How a small helical binder meets a PadR-family regulator: worked questions

A tryptophan side chain on a helix of the target is the landmark of this site, a broad aromatic surface that a binder can cover with greasy side chains. The target is a PadR family transcriptional regulator from Solirubrobacterales, and the binder is a minibinder of 70 residues. Every structure here is modelled, and every verdict on binding is a prediction drawn from a computed interface, not a laboratory measurement.

Target sequence: MMAISVDNFWSTPHAQVYREVGRLAEGGHLTERREERGRRRRFYAITDRGRAALEAWRHQAPEEHPQLRDPGVLKLFFGGEPSVVAAHQLGLHEAKLAEYEALCAQVGDAMPVPQRRALDLGVAHERAMIAIWRDVALEDRRVTSGPRA
Starting binder sequence: MPPEYDPEYAREALEEIESGDATARARRLIILTIAADADGEPVTQEEIAEAWRDPGGDPEALRERLRRRR

Co-folded model of the target and the binder:
């Protein structure tokens, strides 16, 4: 049971989830059982092969540098207006931080440790991003502060 | 103390998952984690997708589910 949304770290459309579930079943990492009648829903359960794959993955070091897909950074790099970009991004990060802090307060020590570690990293990230975007807004005012007639 | 696992069996099981790109591989491992967390109970693909996006929304309902799940 997950206490924090995976979309915070690895966003995925539902159609892509369904595709990958099917591939795991084809590879024997999940069993697949279909209802005989009614909606004929498909049910999946992890197999020993799936458990072994998961265990192997947990023992692998992540070798790739994290990819940063930041719309604010992208716009800033290509000349987006710093005050506009910063104001919008700041609001989004403040809302996400409030979300994380509420989750911490509501779930407390019931959260599994691996998920709490990910949440703590997310909180630290959002706080850093808030500080960064505040500085961008302030620097823009200083850079453009020459009086205009 | 090293965790107990059979490296040869585990490597073979993982090779099929790793045949895709990095994004697809991560999605498959997240799906396996969700299925493992269901403690062997069968789940629908819709339930897996929901676990991905919204673990509970309502704070009171979330706390109750965590208590019941253990």
């Amino acid at each position: 049971m997950m206490a924090i949304s995976v979309d915070n770290f690895w966003s995925t459309p539902h159609a892509q989830v369904y595709r990958e579930v099917g591939r795991l079943a084809e590879g024997g990492h999940l069993t697949e059982r279909r209802e005989e009648r009614g909606r004929r829903r498909r049910f999946y359960a992890i197999t020993d092969r799936g458990r072994a794959a998961l265990e192997a993955w947990r023992h692998q070091a992540p070798e790739e540098h994290p990819q940063l897909r930041d719309p604010g950074v992208l716009k800033l790099f290509f000349g987006g207006e710093p005050s506009v970009v910063a104001a919008h991004q700041l609001g989004l990060h403040e809302a996400k931080l409030a979300e994380y802090e509420a989750l911490c307060a509501q779930v407390g020590d019931a959260m599994p440790v691996p998920q709490r570690r990910a949440l703590d990293l997310g909180v630290a990230h959002e706080r850093a991003m808030i500080a960064i975007w505040r500085d961008v807004a302030l620097e823009d005012r200083r850079v453009t502060s020459g009086p205009r007639a | 103390m090293p965790p107990e696992y059979d490296p040869e069996y585990a490597r073979e099981a993982l090779e099929e998952i790793e045949s895709g790109d990095a994004t697809a591989r991560a999605r498959r491992l997240i799906i396996l984690t969700i299925a493992a967390d269901a403690d062997g109970e069968p789940v629908t693909q819709e339930e897996i997708a929901e676990a991905w996006r919204d673990p509970g929304g309502d704070p009171e309902a979330l706390r109750e589910r965590l208590r019941r799940r253990r």

The landmark is target Trp57. In the starting model, binder Leu14 (helix 1) and Leu29 (helix 2) pack against it. Binder helix 2 also lays Ile31 and Leu32 along target Leu24 and its neighbours, while binder Arg28 forms a salt bridge with target Glu20. Binder helix 3 places Trp52 among target Val6, Asp7, Thr12 and Val17. Each trial below changes the parent sequence, meaning the best design so far.

1. Q: Is R25H with I31L, both on binder helix 2, a gain-of-affinity pair of substitutions? A: No, the pair is predicted to reduce affinity, and the parent sequence stays. In the parent, Arg25 only grazes target Glu64, while Ile31 packs on target Val17, Glu20, Val21 and Leu24. The variant has no reliably modelled placement for either new side chain. Leucine is as greasy as isoleucine, so its different shape may matter, but the two substitutions cannot be separated.

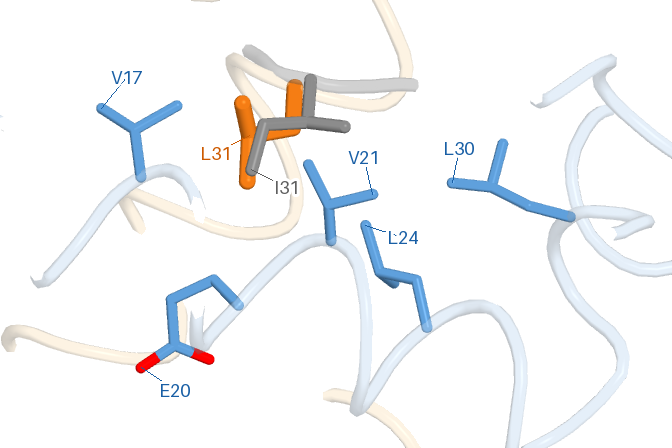
Close-up of I31L, with the old side chain gray, the new one orange and target residues Val17, Glu20, Val21, Leu24 and Leu30 blue. Here and below, any dashes link polar atoms that lie close in one sampled model; the discussion ignores those that don't recur across predictions.

2. Q: Should I prioritize P42H (loop) with R53Y (helix 3) when choosing which binders to make? A: No particular reason; predicted binding is about unchanged, and the parent sequence stays. His42 still packs on target Phe43 and adds Tyr44 and Ala45. Tyr53 keeps the backbone hydrogen bond to target Ser5, packs on Asp7, His14 and Val17, and bonds through its side chain to the backbone of Thr12 and His14. Binder Ala49 loses its packing on target His14 and Val17, which may offset the gains.

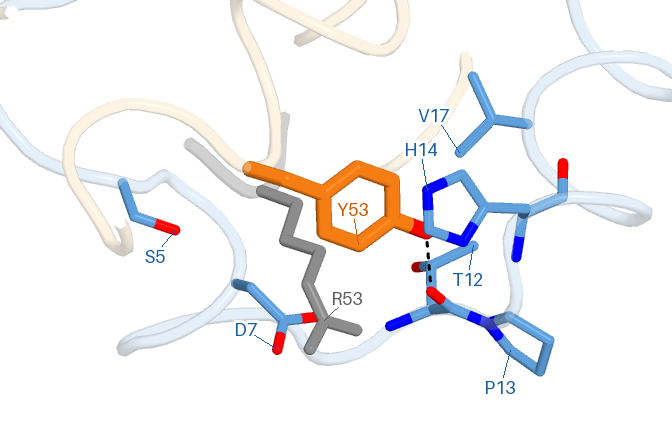
Close-up of R53Y beside target residues Ser5, Asp7, Thr12, Pro13, His14 and Val17.

3. Q: Is the effect of E18A (helix 1) with A35E (helix 2) on affinity positive, negative or null? A: Negative, by prediction; the parent sequence stays. Glu18 hydrogen-bonds to target Gln60 in the parent, and alanine cannot replace that side-chain bond. Ala35 sits lightly against target Leu30 and Ile46, where a charged glutamate is probably unwelcome. Neither new residue has a dependable modelled position, and the trial does not say which change costs more.

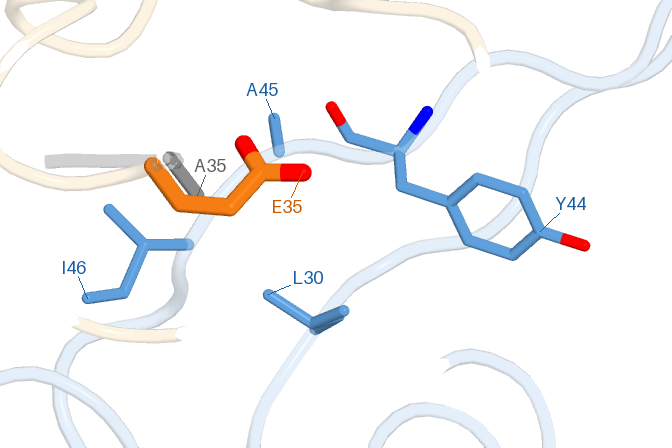
Close-up of A35E near target residues Leu30, Tyr44, Ala45 and Ile46.

4. Q: What happens to binding in the variant with A24L (helix 2) and R69Y (helix 4)? A: It likely stays about where it was, so the parent sequence is kept. Leu24 packs on target Glu20, which Ala24 merely brushes. Residue 69 has no steady target contact before or after. Elsewhere, binder Glu16 stops packing on target His29, and Trp52 loses a backbone bond with Asp7. The extra contact at position 24 may simply be balanced by these losses.

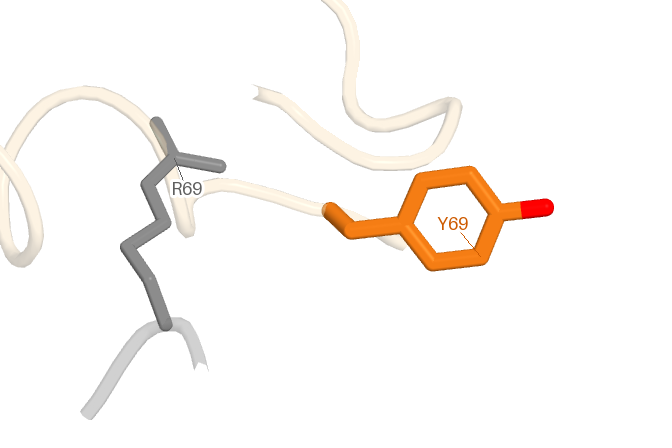
Close-up of R69Y, with the old binder laid onto the new pose and no target residue close enough to be drawn.

5. Q: Is L32N (helix 2) with Q45E (start of helix 3) harmful or helpful to the complex with the target? A: Harmful, by prediction; the parent sequence stays. Leu32 packs on target Leu24, His29, Leu30, Ile46 and Gly50, and Gln45 packs on target Tyr18. Both contacts lack a trustworthy modelled replacement. Putting polar asparagine in a largely greasy pocket is a likely cost, though Q45E may contribute too.

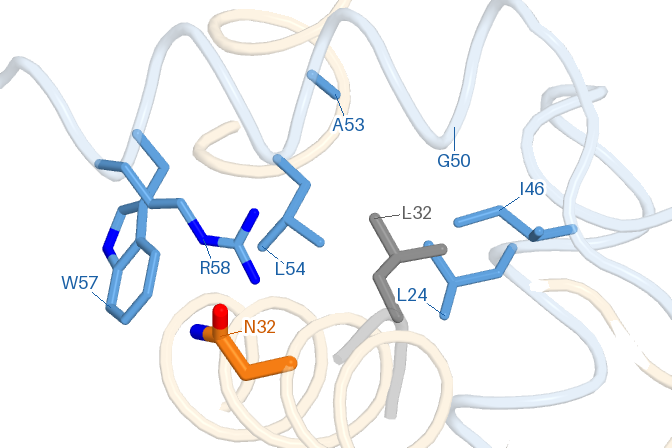
Close-up of L32N, the variant laid onto the earlier design's pose, with target residues Leu24, Ile46, Gly50, Ala53, Leu54, Trp57 and Arg58.

6. Q: So if I introduce A22P, near the start of helix 2, does binding go down? A: No, it is predicted to go up, and A22P is carried forward. The contacts do not explain this. Ala22 only grazes target Glu64, and Pro22 has no steady contact at all. Other contacts disappear as well: Ile34 on target Met2, Pro55 on Ile4, and the backbone hydrogen bond from Arg53 to Ser5. Because this substitution is alone, the predicted gain belongs to it, whatever the cause.

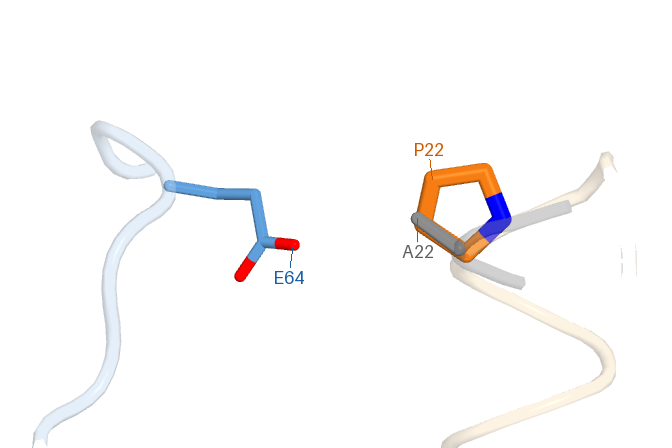
Close-up of A22P beside target residue Glu64.

7. Q: Is V43M (loop) with Q45P (start of helix 3) a gain-of-affinity pair of substitutions? A: Yes, predicted affinity improves, and both are carried forward. Met43 keeps the backbone-to-backbone bond with target Tyr44. Gln45 packs on target Tyr18 and Val21; Pro45 packs on Tyr18 and Tyr44 instead. Nearby, binder Glu46 gains a hydrogen bond to Tyr18 and Ile48 packs on Val17, while Arg53 loses a salt bridge with Asp7. Nonpolar proline may suit the two tyrosine rings, but the pair shares the credit.

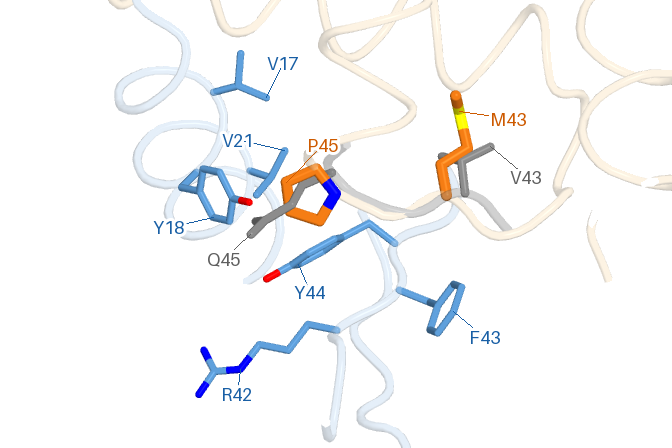
Close-up of Q45P and V43M near target residues Val17, Tyr18, Val21, Arg42, Phe43 and Tyr44.

8. Q: Should I prioritize R11E (helix 1) with E46M (helix 3)? A: No particular reason; binding is predicted to be about the same, and the parent sequence stays. Glu11 touches target Ala56 as lightly as Arg11 did, and adds a light touch on Gln60. Met46 gives up the hydrogen bond and most of the packing that Glu46 has with target Tyr18. Binder Leu14 gains packing on Gln60, which may help cover that loss.

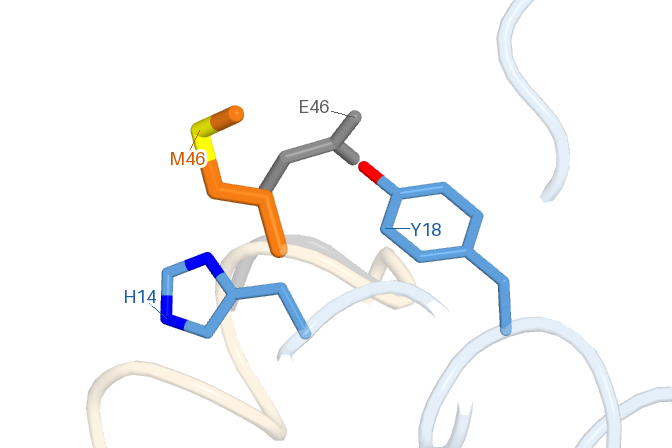
Close-up of E46M beside target residues His14 and Tyr18.

9. Q: Is the effect of I48L, on helix 3, positive, negative or null? A: Roughly null, by prediction; the parent sequence stays. Ile48 packs on target Val17, whereas Leu48 touches Val17 and Val21 only lightly. The two side chains are similar in size and equally nonpolar, which probably explains the small effect.

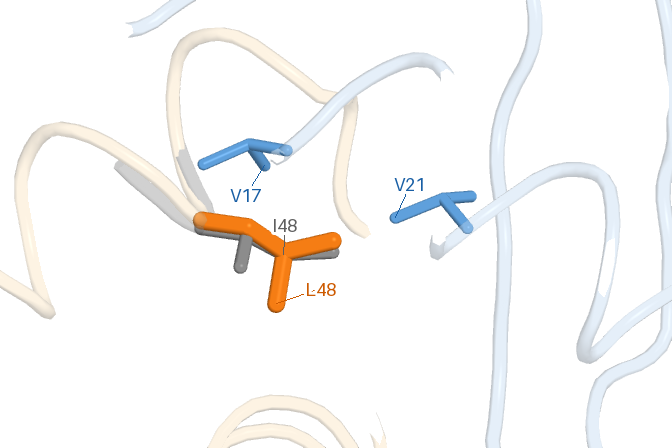
Close-up of I48L beside target residues Val17 and Val21.

10. Q: What happens to binding in the variant with G40D and P55N, both in loops? A: It likely stays about level, and the parent sequence is kept. Asp40 forms a salt bridge with target Arg51, where Gly40 made only light touches. Asn55 loses the packing that Pro55 has on target Ala3, and binder Glu16 gains packing on His29. The new charge pairing may be offset by the lost loop contact.

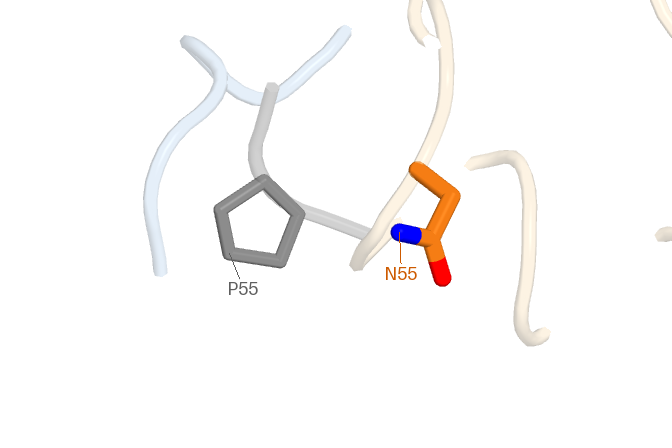
Close-up of P55N, with the old binder laid onto the new pose and no target residue close enough to be drawn.

11. Q: Is E16D (helix 1) with A35L (helix 2) harmful or helpful to the complex? A: Neither; the prediction is roughly neutral, and the parent sequence stays. Asp16 forms a salt bridge with target Arg49, which Glu16 only grazes. Leu35 packs on target Leu30 and Tyr44, filling more space than Ala35. However, binder Leu32 loses its packing on His29 and Leu30, so the larger neighbour may be displacing an existing contact.

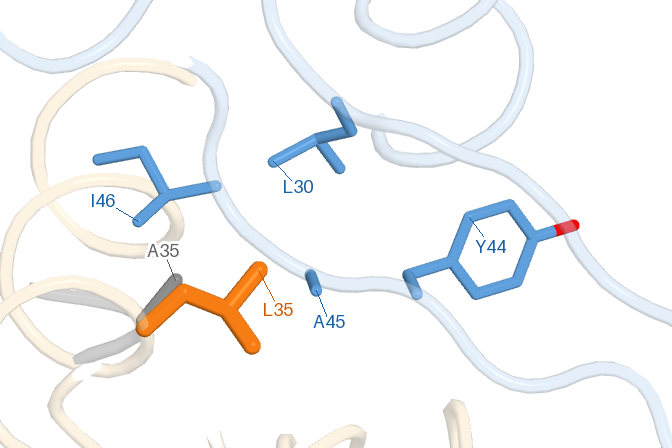
Close-up of A35L near target residues Leu30, Tyr44, Ala45 and Ile46.

12. Q: So if I introduce I17V (helix 1) and T33G (helix 2), does binding go down? A: No, it is predicted to go up, and both are carried forward. Val17 packs on target Leu24 and His29 just as Ile17 did. Gly33 keeps a light touch on Leu54 but drops those on Trp57 and Arg58. Binder Glu16 gains packing on His29 and Trp52 a backbone bond with Asp7, while Ile31 loses target Val17. Smaller side chains may fit more easily here, but the trial cannot divide the credit.

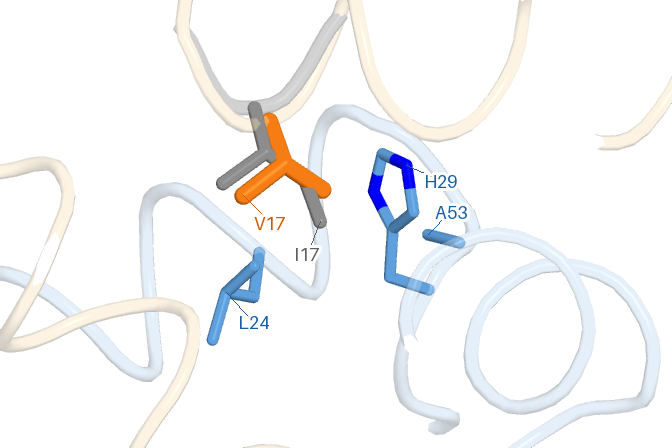
Close-up of I17V beside target residues Leu24, His29 and Ala53.

13. Q: Is T23D (helix 2) with P55F (loop) a gain-of-affinity pair? A: No, it is predicted to reduce affinity, and the parent sequence stays. Asp23 barely meets target Trp10, and Phe55 packs on Val6 in place of Pro55's light touches on Met2, Ala3, Ile4 and Ser5. Binder Arg25 gains a salt bridge with Glu64, yet binder Val17 loses Leu24 and Arg53 loses Asp7. Those losses may outweigh the gains.

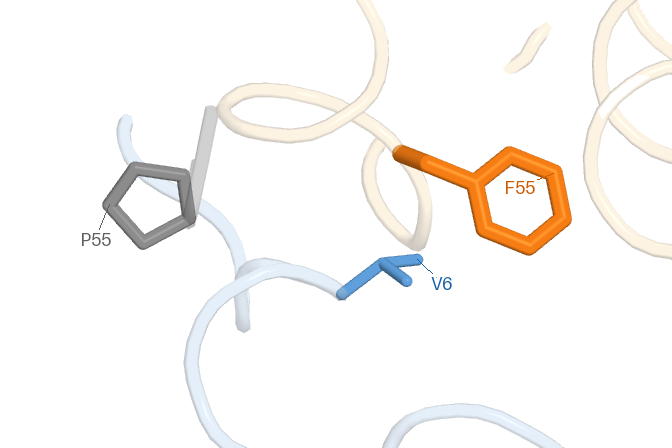
Close-up of P55F, with the old binder laid onto the new pose, beside target residue Val6.

14. Q: Should I prioritize T23D with L29A, both on helix 2? A: No, deprioritize the pair; binding is predicted to fall, and the parent sequence stays. Ala29 still packs on target Trp57, but it is much smaller than leucine and probably covers less of the ring. Arg25 again pairs with Glu64, while binder Val17 loses Leu24 and Leu32 trades His29 and Leu30 for Leu54. T23D may share the blame.

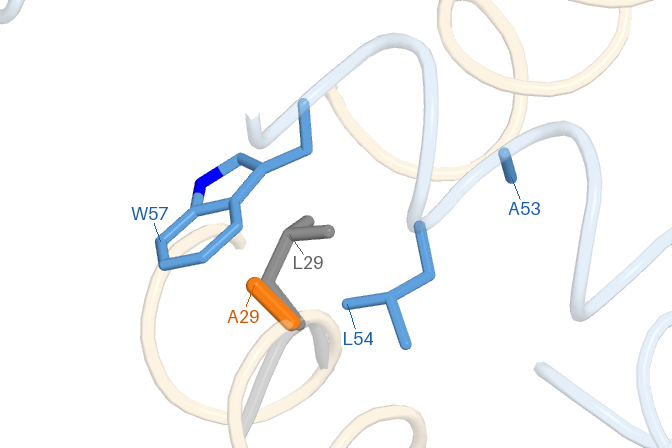
Close-up of L29A beside target residues Ala53, Leu54 and Trp57.

15. Q: Is the effect of S19E (loop) with G33F (helix 2) positive, negative or null? A: Negative, by prediction; the parent sequence stays. Ser19 hydrogen-bonds to target Arg23, and Glu19 has no steady contact despite its opposite charge. Phe33 only grazes Leu54 and Arg58, so its added bulk appears poorly used. New packing by Ile31, Ile34 and Pro45 does not rescue the prediction.

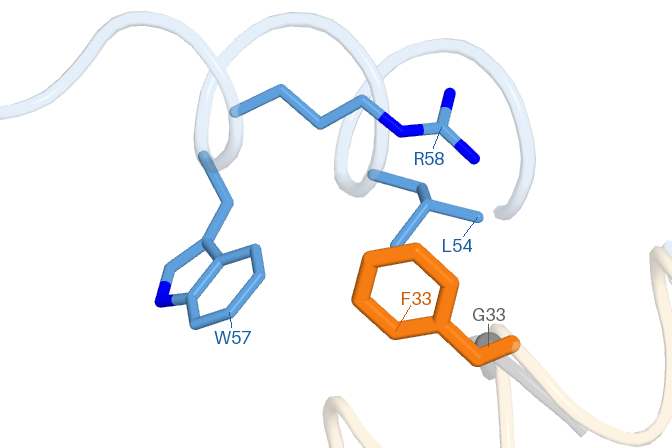
Close-up of G33F beside target residues Leu54, Trp57 and Arg58.

16. Q: What happens to binding in the L29P variant, changed in helix 2? A: It likely goes down, and the parent sequence stays. Pro29 still packs on target Trp57, and Arg25 and Arg53 even gain polar contacts with Glu64 and His14. Binder Val17, however, loses Leu24. Proline disfavours the middle of a helix, a plausible reason for the drop, and here the substitution stands alone.

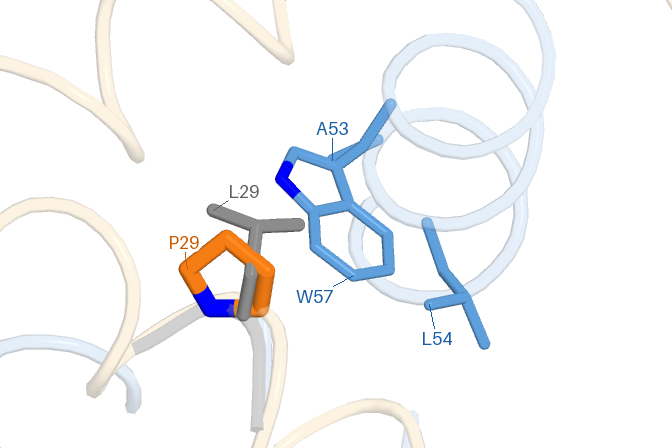
Close-up of L29P beside target residues Ala53, Leu54 and Trp57.

17. Q: Is P2G (loop) with V17Y (helix 1) harmful or helpful to the complex? A: Harmful, and by a large predicted margin; the parent sequence stays. Val17 packs on target Leu24 and His29, but Tyr17 holds no steady contact. Nearby, Ala13 loses its backbone bond to His29 and its packing on Arg49, and Leu14 loses Ala53. Tyrosine is probably too bulky for this spot. Pro2 only brushed Asp48, though P2G cannot be excluded.

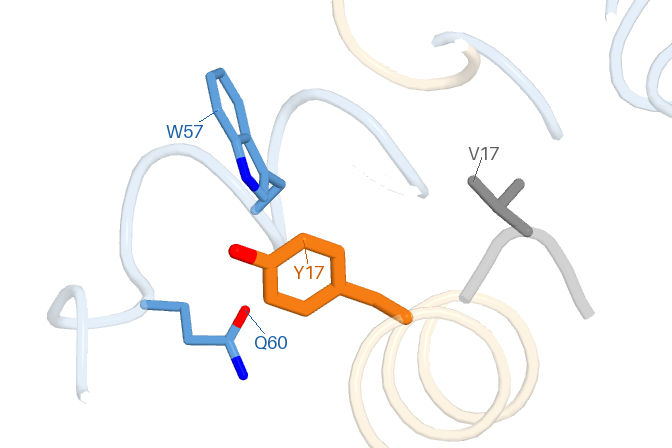
Close-up of V17Y, with the old binder laid onto the new pose, beside target residues Trp57 and Gln60.

18. Q: So if I introduce A13Q (helix 1) and D54N (loop), does binding go down? A: No, it is predicted to hold about steady, and the parent sequence stays. Gln13 hydrogen-bonds to target His29 and Arg49 and packs on Arg49, Ala52 and Ala53. Residue 54 grazes Ser5 either way. Tyr9 loses Arg49 and Glu16 loses His29, which may cancel what the longer polar side chain adds.

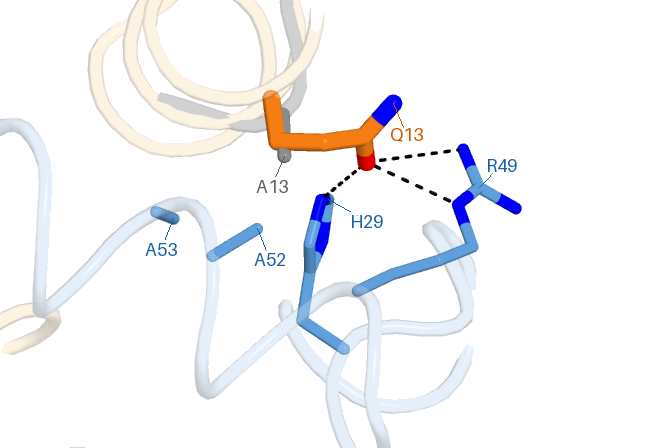
Close-up of A13Q beside target residues His29, Arg49, Ala52 and Ala53.

The best design overall is therefore the parent sequence left by trial 12, carrying A22P, V43M, Q45P, I17V and T33G. It is predicted to bind far better than the starting design.

Final binder sequence: MPPEYDPEYAREALEEVESGDPTARARRLIILGIAADADGEPMTPEEIAEAWRDPGGDPEALRERLRRRR

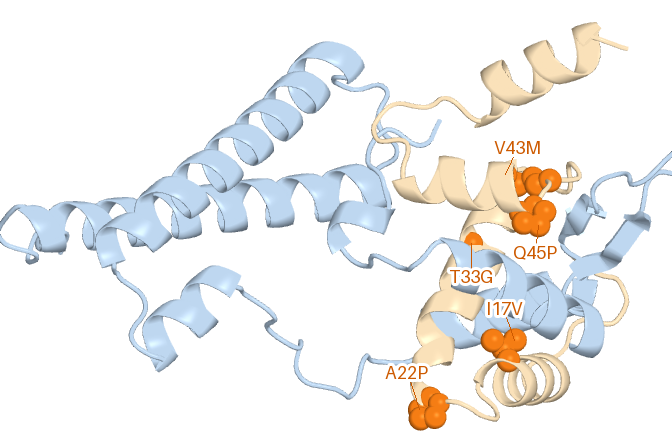
The whole final complex, with the target pale blue, the binder pale orange and the side chains that differ from the start shown as orange spheres.

What does this target want from a binder? The predictions favor a nonpolar core on helices 1 and 2. Leu14 and Leu29 cover target Trp57, and Leu29 should stay: proline alone lowers the prediction, and alanine does so alongside T23D. Ile31 and Leu32 face target Leu24 and its neighbours; their replacements also fared worse, though always in pairs. Position 17 favors a compact aliphatic side chain and seems to reject tyrosine. Position 33 appears to prefer small over bulky, and position 35 accepts alanine or leucine but probably not glutamate.

On helix 3, proline at position 45 looks better suited to the tyrosines than glutamate, though both came with partners. Trp52 anchors the modelled contacts there but was never varied. Around this core, polar partners fit the target's charges: Arg28 with Glu20, Glu16 or Asp16 with Arg49, and Ser19 with Arg23. Position 13 tolerates alanine or glutamine, and position 48 isoleucine or leucine. Avoid polar or charged groups in the greasy pocket, bulk where helix 1 sits close, and proline within helix 2 at position 29, even though proline near that helix's start is favored. Finally, a new contact alone is weak evidence: several variants gained one without any predicted improvement.